# Minibinder replacements against a UDP-glucose/GDP-mannose dehydrogenase domain

The target was a UDP-glucose/GDP-mannose dehydrogenase C-terminal domain-containing protein from Bacillales.

Target sequence: MILKGKTISVLGLAFKPNTNDMRSAPALDIIPMLRELGAFVKAYDPIAYVEAERELGPQAIFGNDLYETVKDTDACLILTEWDDVQKMDKDQIKQLLRSPIVIDGRNLFDPAEMKERGFIYQSIGRPSVWEAELVSKAQ

Starting binder sequence: SLERPREEIYKAIRKAKAFALIRALVRLLNDDDDDDGDDDDDDDDDVDEEIREWIERFLERAEEAEEQ

Predicted structure:
Amino acid sequence: MILKGKTISVLGLAFKPNTNDMRSAPALDIIPMLRELGAFVKAYDPIAYVEAERELGPQAIFGNDLYETVKDTDACLILTEWDDVQKMDKDQIKQLLRSPIVIDGRNLFDPAEMKERGFIYQSIGRPSVWEAELVSKAQ
Amino acid sequence: SLERPREEIYKAIRKAKAFALIRALVRLLNDDDDDDGDDDDDDDDDVDEEIREWIERFLERAEEAEEQ
Repeated sequence: MILKGKTISVLGLAFKPNTNDMRSAPALDIIPMLRELGAFVKAYDPIAYVEAERELGPQAIFGNDLYETVKDTDACLILTEWDDVQKMDKDQIKQLLRSPIVIDGRNLFDPAEMKERGFIYQSIGRPSVWEAELVSKAQ
Repeated sequence: SLERPREEIYKAIRKAKAFALIRALVRLLNDDDDDDGDDDDDDDDDVDEEIREWIERFLERAEEAEEQ
């Protein structure tokens, strides 16, 4: 399994902030995918963590403590733009991660700042490139 | 032309986002083997295609389970 022995922290489970709505939330796809690839998953959402646990069961350790979720994980994956995630203490996050890898699915941070702080940072938003490809497929 | 483009676009966004996220994780977490001295090789296309096909099959299985 390609991610065997890795632990991934997932920040944000709800479809969008300030809800517990899990319908169409990326975490419903991503967490089971990570598990099938051999990774362990720790998952954070300040509101939706209870609903996520019901939907996904034992596939992750769910919680509402951002820093505990990141602690002792190999990479951090951001799926929902919660205010707490935007304002997280990056120095503390770097210390808690086993490797300073952050994959940002919501384009929350400045790449130059993250690299200057010593992160391996990649932003995976919904860029116009993906939308152009999708329009091409719909035709 | 198709009469349901919004749903097809949404499904394509799910796949593209999953692909980008999984690809990034695989590349960054397993880059111990990238010390071959080259970061650009044609083998990346094979790995990317394997990930893309795996994601597509995974999502098809998930949709079938939800229909039950």

Every structure and binding effect described here was predicted by computation, not measured.

## The target's Asp29–Met33 helix and nearby surfaces

Arg14Gln, in the binder's first helix, was predicted to boost binding over the starting design. Arg14 had formed a salt bridge with target Asp29, whereas glutamine made no lasting contact. The binder shifted, bringing its Ala16 against target Pro127 and Glu131 and taking its Ile9 and Ile13 off target Leu134. The new placement may have been worth more than the salt bridge. This mutant became the baseline.

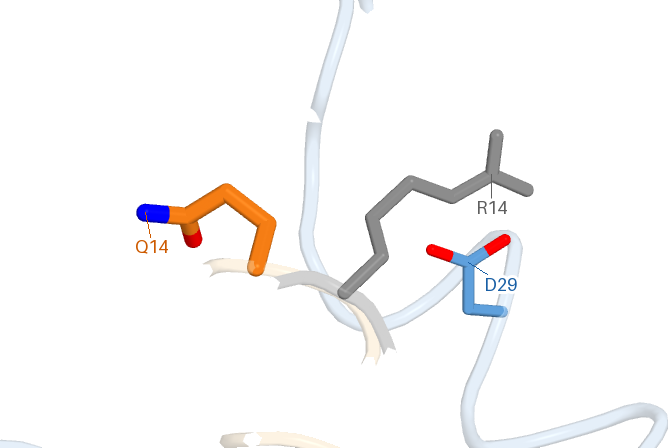
Arg14Gln beside target Asp29, with the old side chain gray, the new one orange and target residues blue. The close-ups each come from a single predicted structure, whose polar contacts are dashed; a bond that most other predictions lack is treated as absent in the text.

Leu29Met with Phe58Val was expected to reduce affinity sharply. At binder position 29, methionine kept leucine's contacts with target Lys6, Asp74, Ala75 and Ile101 and added Ile8. In the second helix, valine lost the packing that Phe58 had made on target Met33. A side chain too short to cover Met33 was a plausible cause, though the more flexible methionine could also have contributed.

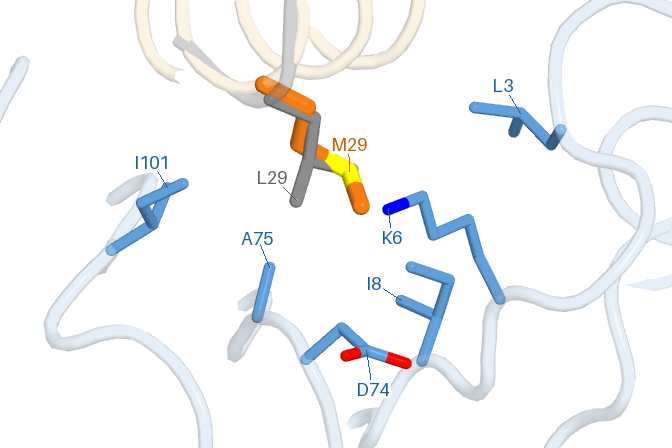
Leu29Met among target Lys6, Ile8, Asp74, Ala75 and Ile101.

Together, Lys15Ile and Ala18Arg were expected to enhance affinity. Binder Lys15 had no steady partner, but isoleucine packed on target Met33 and Val135. Arg18 retained alanine's contacts with target Ile30 and Met33, extended along Pro26 and Asp29, formed a salt bridge with Asp29 and hydrogen-bonded to the Ser24 backbone. Either the added nonpolar packing or the charge pairing could have helped. Both replacements entered the baseline.

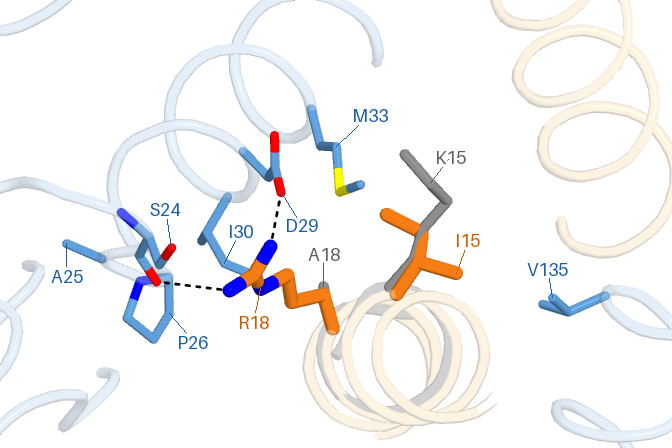
Ala18Arg and Lys15Ile with target Ser24, Pro26, Asp29, Ile30, Met33 and Val135.

Ala16Asn alone was predicted to diminish binding greatly. The binder's alanine had rested on target Pro127 and Glu131, while asparagine only grazed Trp130. Binder Ile15 and Phe19 also lost target Val135, and Phe19 lost Met33. A larger, polar side chain apparently did not fit where the helix lay so close to the target.

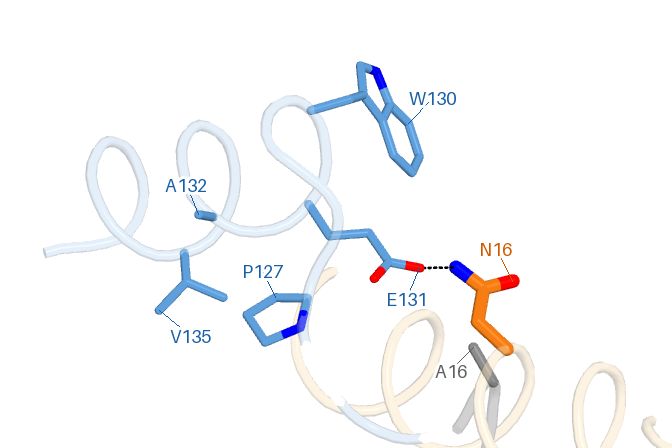
Ala16Asn near target Pro127, Trp130 and Glu131.

The mutant carrying Glu50Ala and Trp54Asn was expected to hurt binding severely, and its placement on the target could not be modelled reliably. In the baseline, binder Glu50 touched target Ile2, and Trp54 covered target Met33, Glu36 and Leu37 while hydrogen-bonding to Glu36. Losing the broad aromatic ring seemed the likelier problem, but the replacements were not tested separately.

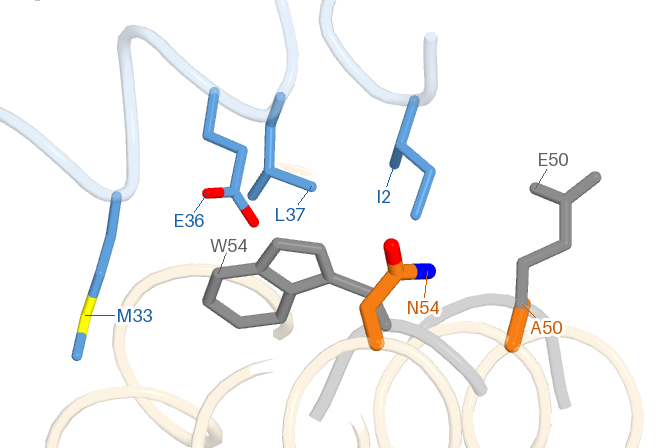
Trp54Asn and Glu50Ala, laid onto the baseline pose, with target Ile2, Met33, Glu36 and Leu37.

## The target's sheet and the helix beside it

For Leu21Asp with Leu28Arg, the prediction was greatly diminished binding, with no dependable docked structure. Binder Leu21 had packed on target Ile30, Leu77 and Ile124, and Leu28 on target Ile101, Ile103 and Ile120. Both replacements put a charge against a nonpolar surface, where shedding water would probably be costly.

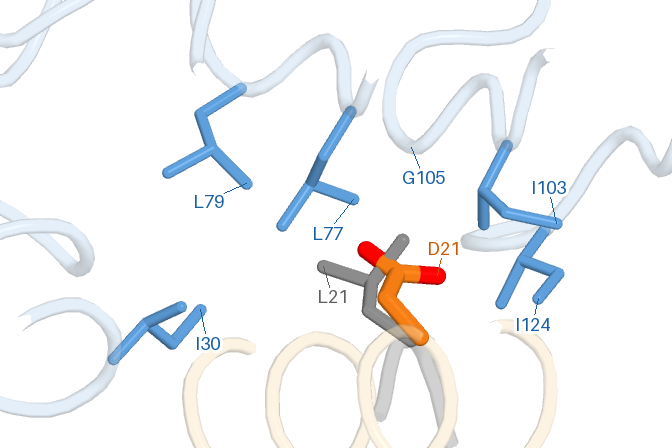
Leu21Asp near target Ile30, Leu77 and Ile124.

Arg18Lys with Phe58Trp was predicted to boost binding. Lysine gave up the binder's hydrogen bond to the target Ser24 backbone, but kept the Asp29 salt bridge and the packing on Pro26, Asp29, Ile30 and Met33. Trp58, like phenylalanine, lay on target Met33. Its larger ring may have covered that side chain better, although the contacts did not explain the gain. This mutant became the baseline.

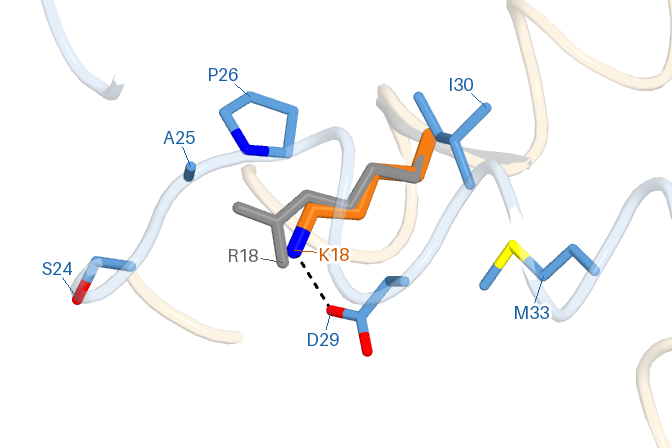
Arg18Lys with target Ser24, Pro26, Asp29, Ile30 and Met33.

A large reduction in affinity was expected from Ile51Leu with Trp54Leu. Binder position 51 moved from target Trp130 to Ile2. Leu54 still touched target Met33, Glu36 and Leu37, but could not donate tryptophan's hydrogen bond to Glu36. Binder Arg57 gained a salt bridge to that glutamate, which apparently did not make up for the changes.

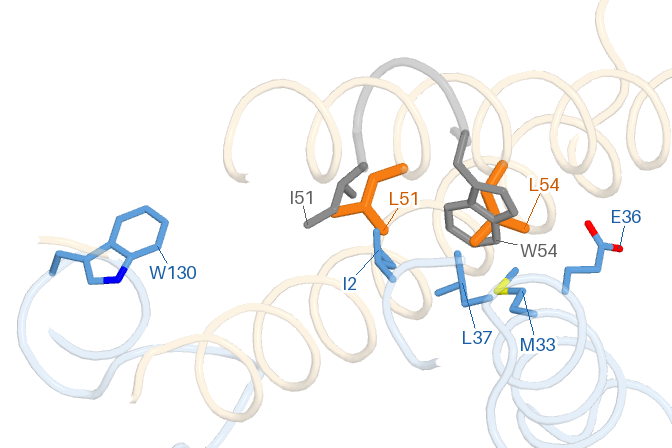
Trp54Leu and Ile51Leu with target Ile2, Met33, Glu36, Leu37 and Trp130.

Leu25Val was predicted to leave binding about the same. The binder's valine kept leucine's contacts with target Ile8 and Ile103 and also met Leu3 and Leu77. This nonpolar site seemed to tolerate a shorter branched side chain, but the baseline kept leucine.

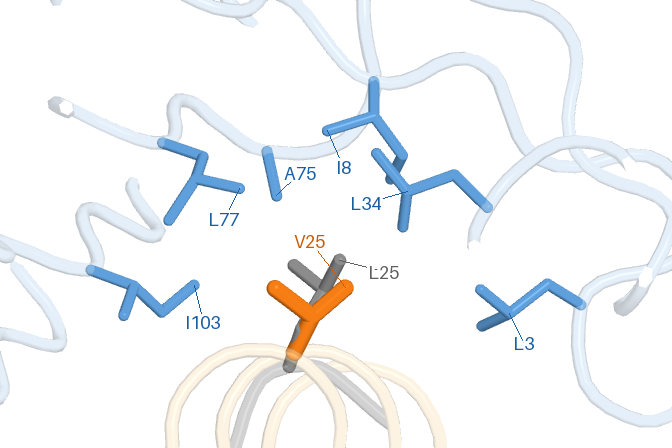
Leu25Val among target Leu3, Ile8, Leu77 and Ile103.

Combining Leu28Ser and Trp54Leu was expected to hurt considerably. Binder Leu28 had spanned target Ile101, Ile120 and Gln122, while serine reached only Ile101. Leu54 again kept its neighbors but lacked the hydrogen bond to target Glu36. Smaller side chains in both helices probably left the target's surface less well covered.

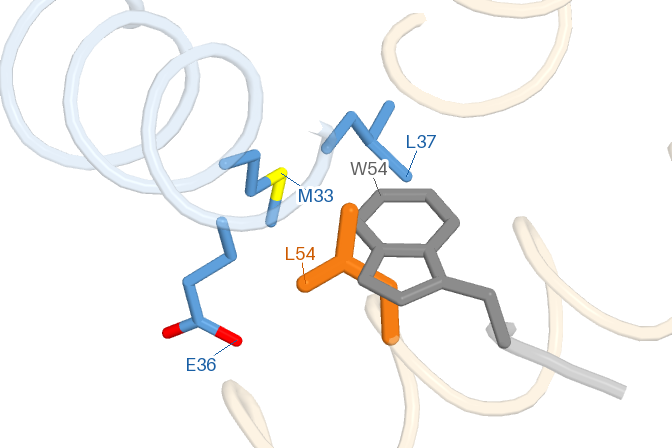
Trp54Leu beside target Met33, Glu36 and Leu37.

## Between the target's Asp29 and its Pro127 loop

Ala16Arg with Lys18Arg was expected to reduce affinity. Binder Arg16 found no stable partner in place of alanine's packing on target Pro127 and Glu131, and binder Ala20 lost those residues too. Arg18 kept the salt bridge to target Asp29 and regained the Ser24 backbone bond, but left Met33. Since arginine had served at position 18 before, bulk at position 16 was the stronger suspect.

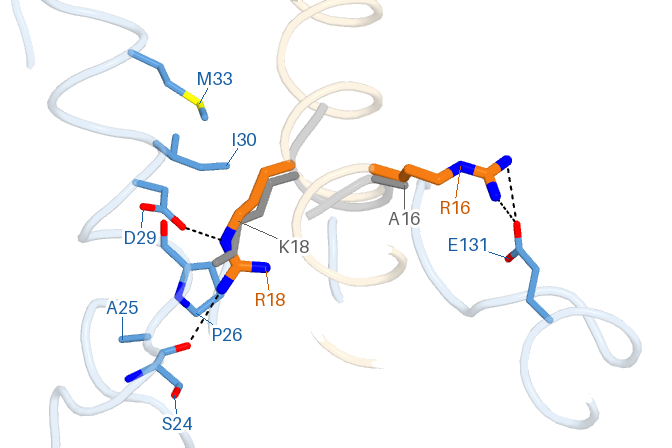
Lys18Arg and Ala16Arg with target Ser24, Asp29, Met33 and Glu131.

Predicted binding was greatly diminished by Ala20Pro. The binder's alanine had touched target Pro127 and Glu131, and proline kept only Glu131. Binder Lys17 also lost target Gly125, and Phe19 lost Val135. Proline lacks the backbone hydrogen a helix needs for bonding, so it probably distorted this closely packed stretch.

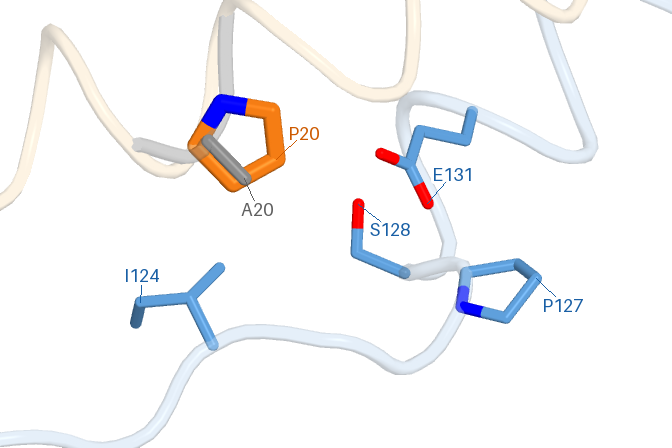
Ala20Pro near target Pro127 and Glu131.

Arg23His with Leu25Gln was expected to reduce affinity drastically, leaving the binding arrangement uncertain. Binder Arg23 had packed on target Trp130 and formed a salt bridge with Glu131, a role poorly suited to the shorter, mostly neutral histidine. Gln25 put a polar amide where leucine had met target Ile8 and Ile103. Either replacement could have been responsible.

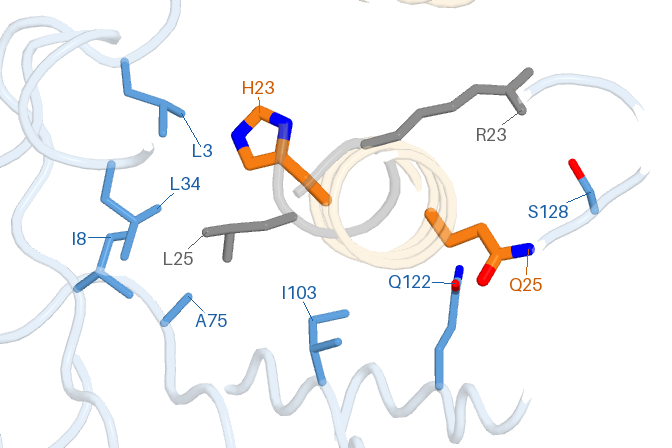
Arg23His and Leu25Gln, laid onto the baseline pose, with target Ile8, Ile103, Gln122 and Ser128.

No clear change in affinity was expected from Lys18Arg with Val26Ala. Binder Arg18 again traded packing on target Met33 for the Ser24 backbone bond, while holding the Asp29 salt bridge. Ala26 kept target Ile2 but lost Leu3, and binder Asn30, Val47 and Ile51 gained contacts with Ile2. Both positions appeared to allow some latitude, although opposing effects could have cancelled. The baseline was retained.

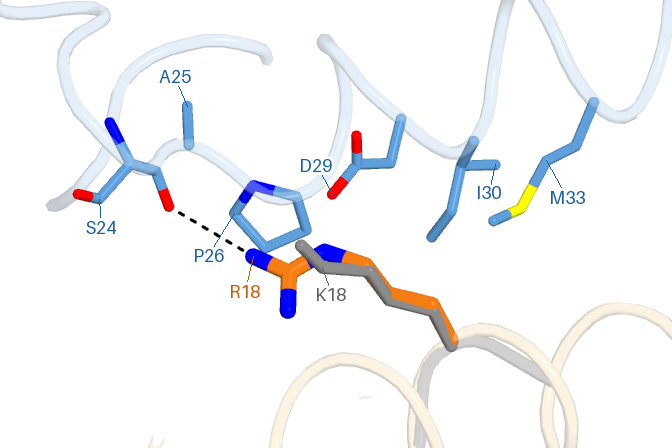
Lys18Arg with target Ser24, Pro26, Asp29, Ile30 and Met33.

Lys18His with Trp54Leu was predicted to diminish binding substantially. The binder's histidine preserved lysine's packing but replaced the salt bridge to target Asp29 with a hydrogen bond. Leu54 once more lacked the bond to target Glu36. Every mutant without Trp54 had fared much worse, which suggested that it mattered, though each carried another replacement.

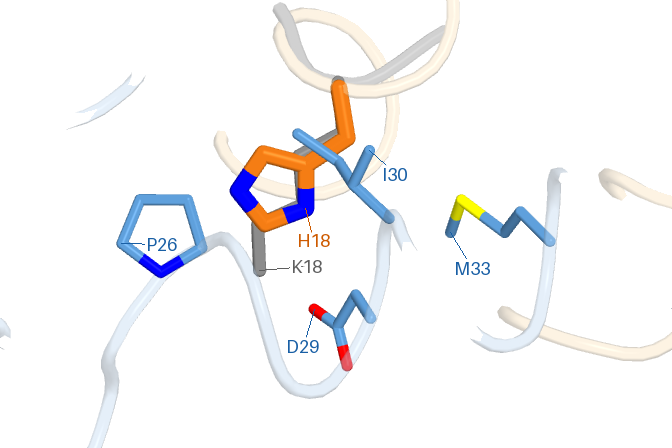
Lys18His with target Pro26, Asp29, Ile30 and Met33.

## The target's Val135 helix

Leu59Gln, in the binder's second helix, was expected to hurt binding. Leucine had packed on target Val135 and Ala138, whereas glutamine settled on no target residue. Binder Phe19 also lost Val135, and Ala16 left target Pro127 and Glu131. A polar amide was presumably a poor match for this nonpolar patch.

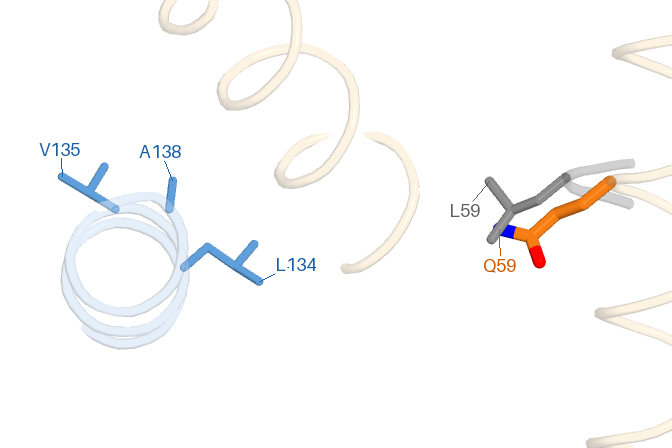
Leu59Gln beside target Leu134, Val135 and Ala138.

Phe19Met with Glu50His was expected to reduce affinity steeply. Binder Phe19 had bridged target Met33 and Val135, and Glu50 had touched target Ile2, but neither new side chain held a steady contact. Binder Ala16 and Ala20 also lost target Pro127. The rigid ring may have braced the binder between two target helices, although its contribution was not isolated.

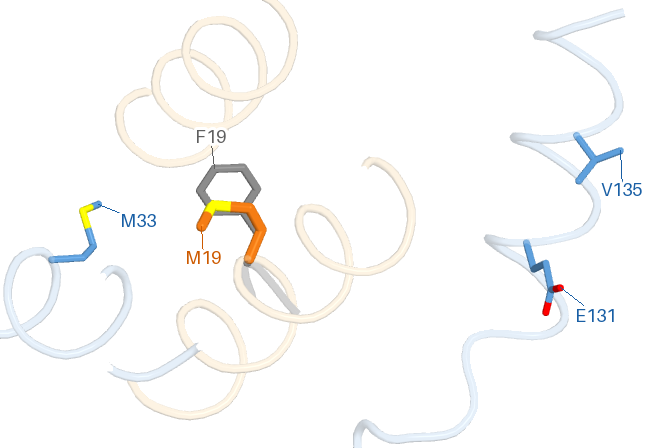
Phe19Met with target Met33, Glu131 and Val135.

## What the target favored

The best design carried Arg14Gln, Lys15Ile, Ala18Lys and Phe58Trp relative to the start. It was predicted to bind far better, with a confidently modelled interface.

Final binder sequence: SLERPREEIYKAIQIAKKFALIRALVRLLNDDDDDDGDDDDDDDDDVDEEIREWIERWLERAEEAEEQ

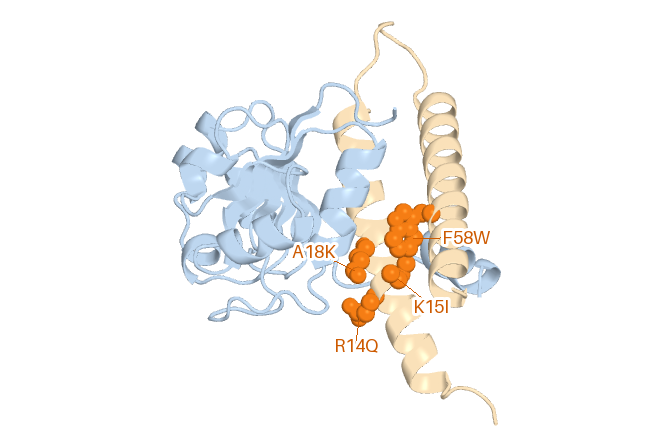
The final complex, with the target pale blue, the binder pale orange and side chains that differ from the start as orange spheres.

In the binder's first helix, the predictions favored nonpolar side chains at positions 21, 25 and 28 against the target's sheet, with either leucine or valine at 25. Small alanines suited positions 16 and 20 against target Pro127 and Glu131. The best design also kept Phe19 between target Met33 and Val135, and Arg23 by target Glu131. Target Asp29 seemed best met by lysine or arginine at position 18, with glutamine preferred to arginine at 14.

In the second helix, the predictions favored large aromatics over target Met33, including Trp54 with its bond to target Glu36 and Trp58, along with leucine at 59 against target Val135 and Ala138. They disfavored bulk at binder position 16, proline at 20 and glutamine at 59. On the less certain evidence of paired replacements, they also argued against smaller side chains at 19, 54 and 58, and against polar or charged groups facing the nonpolar sheet.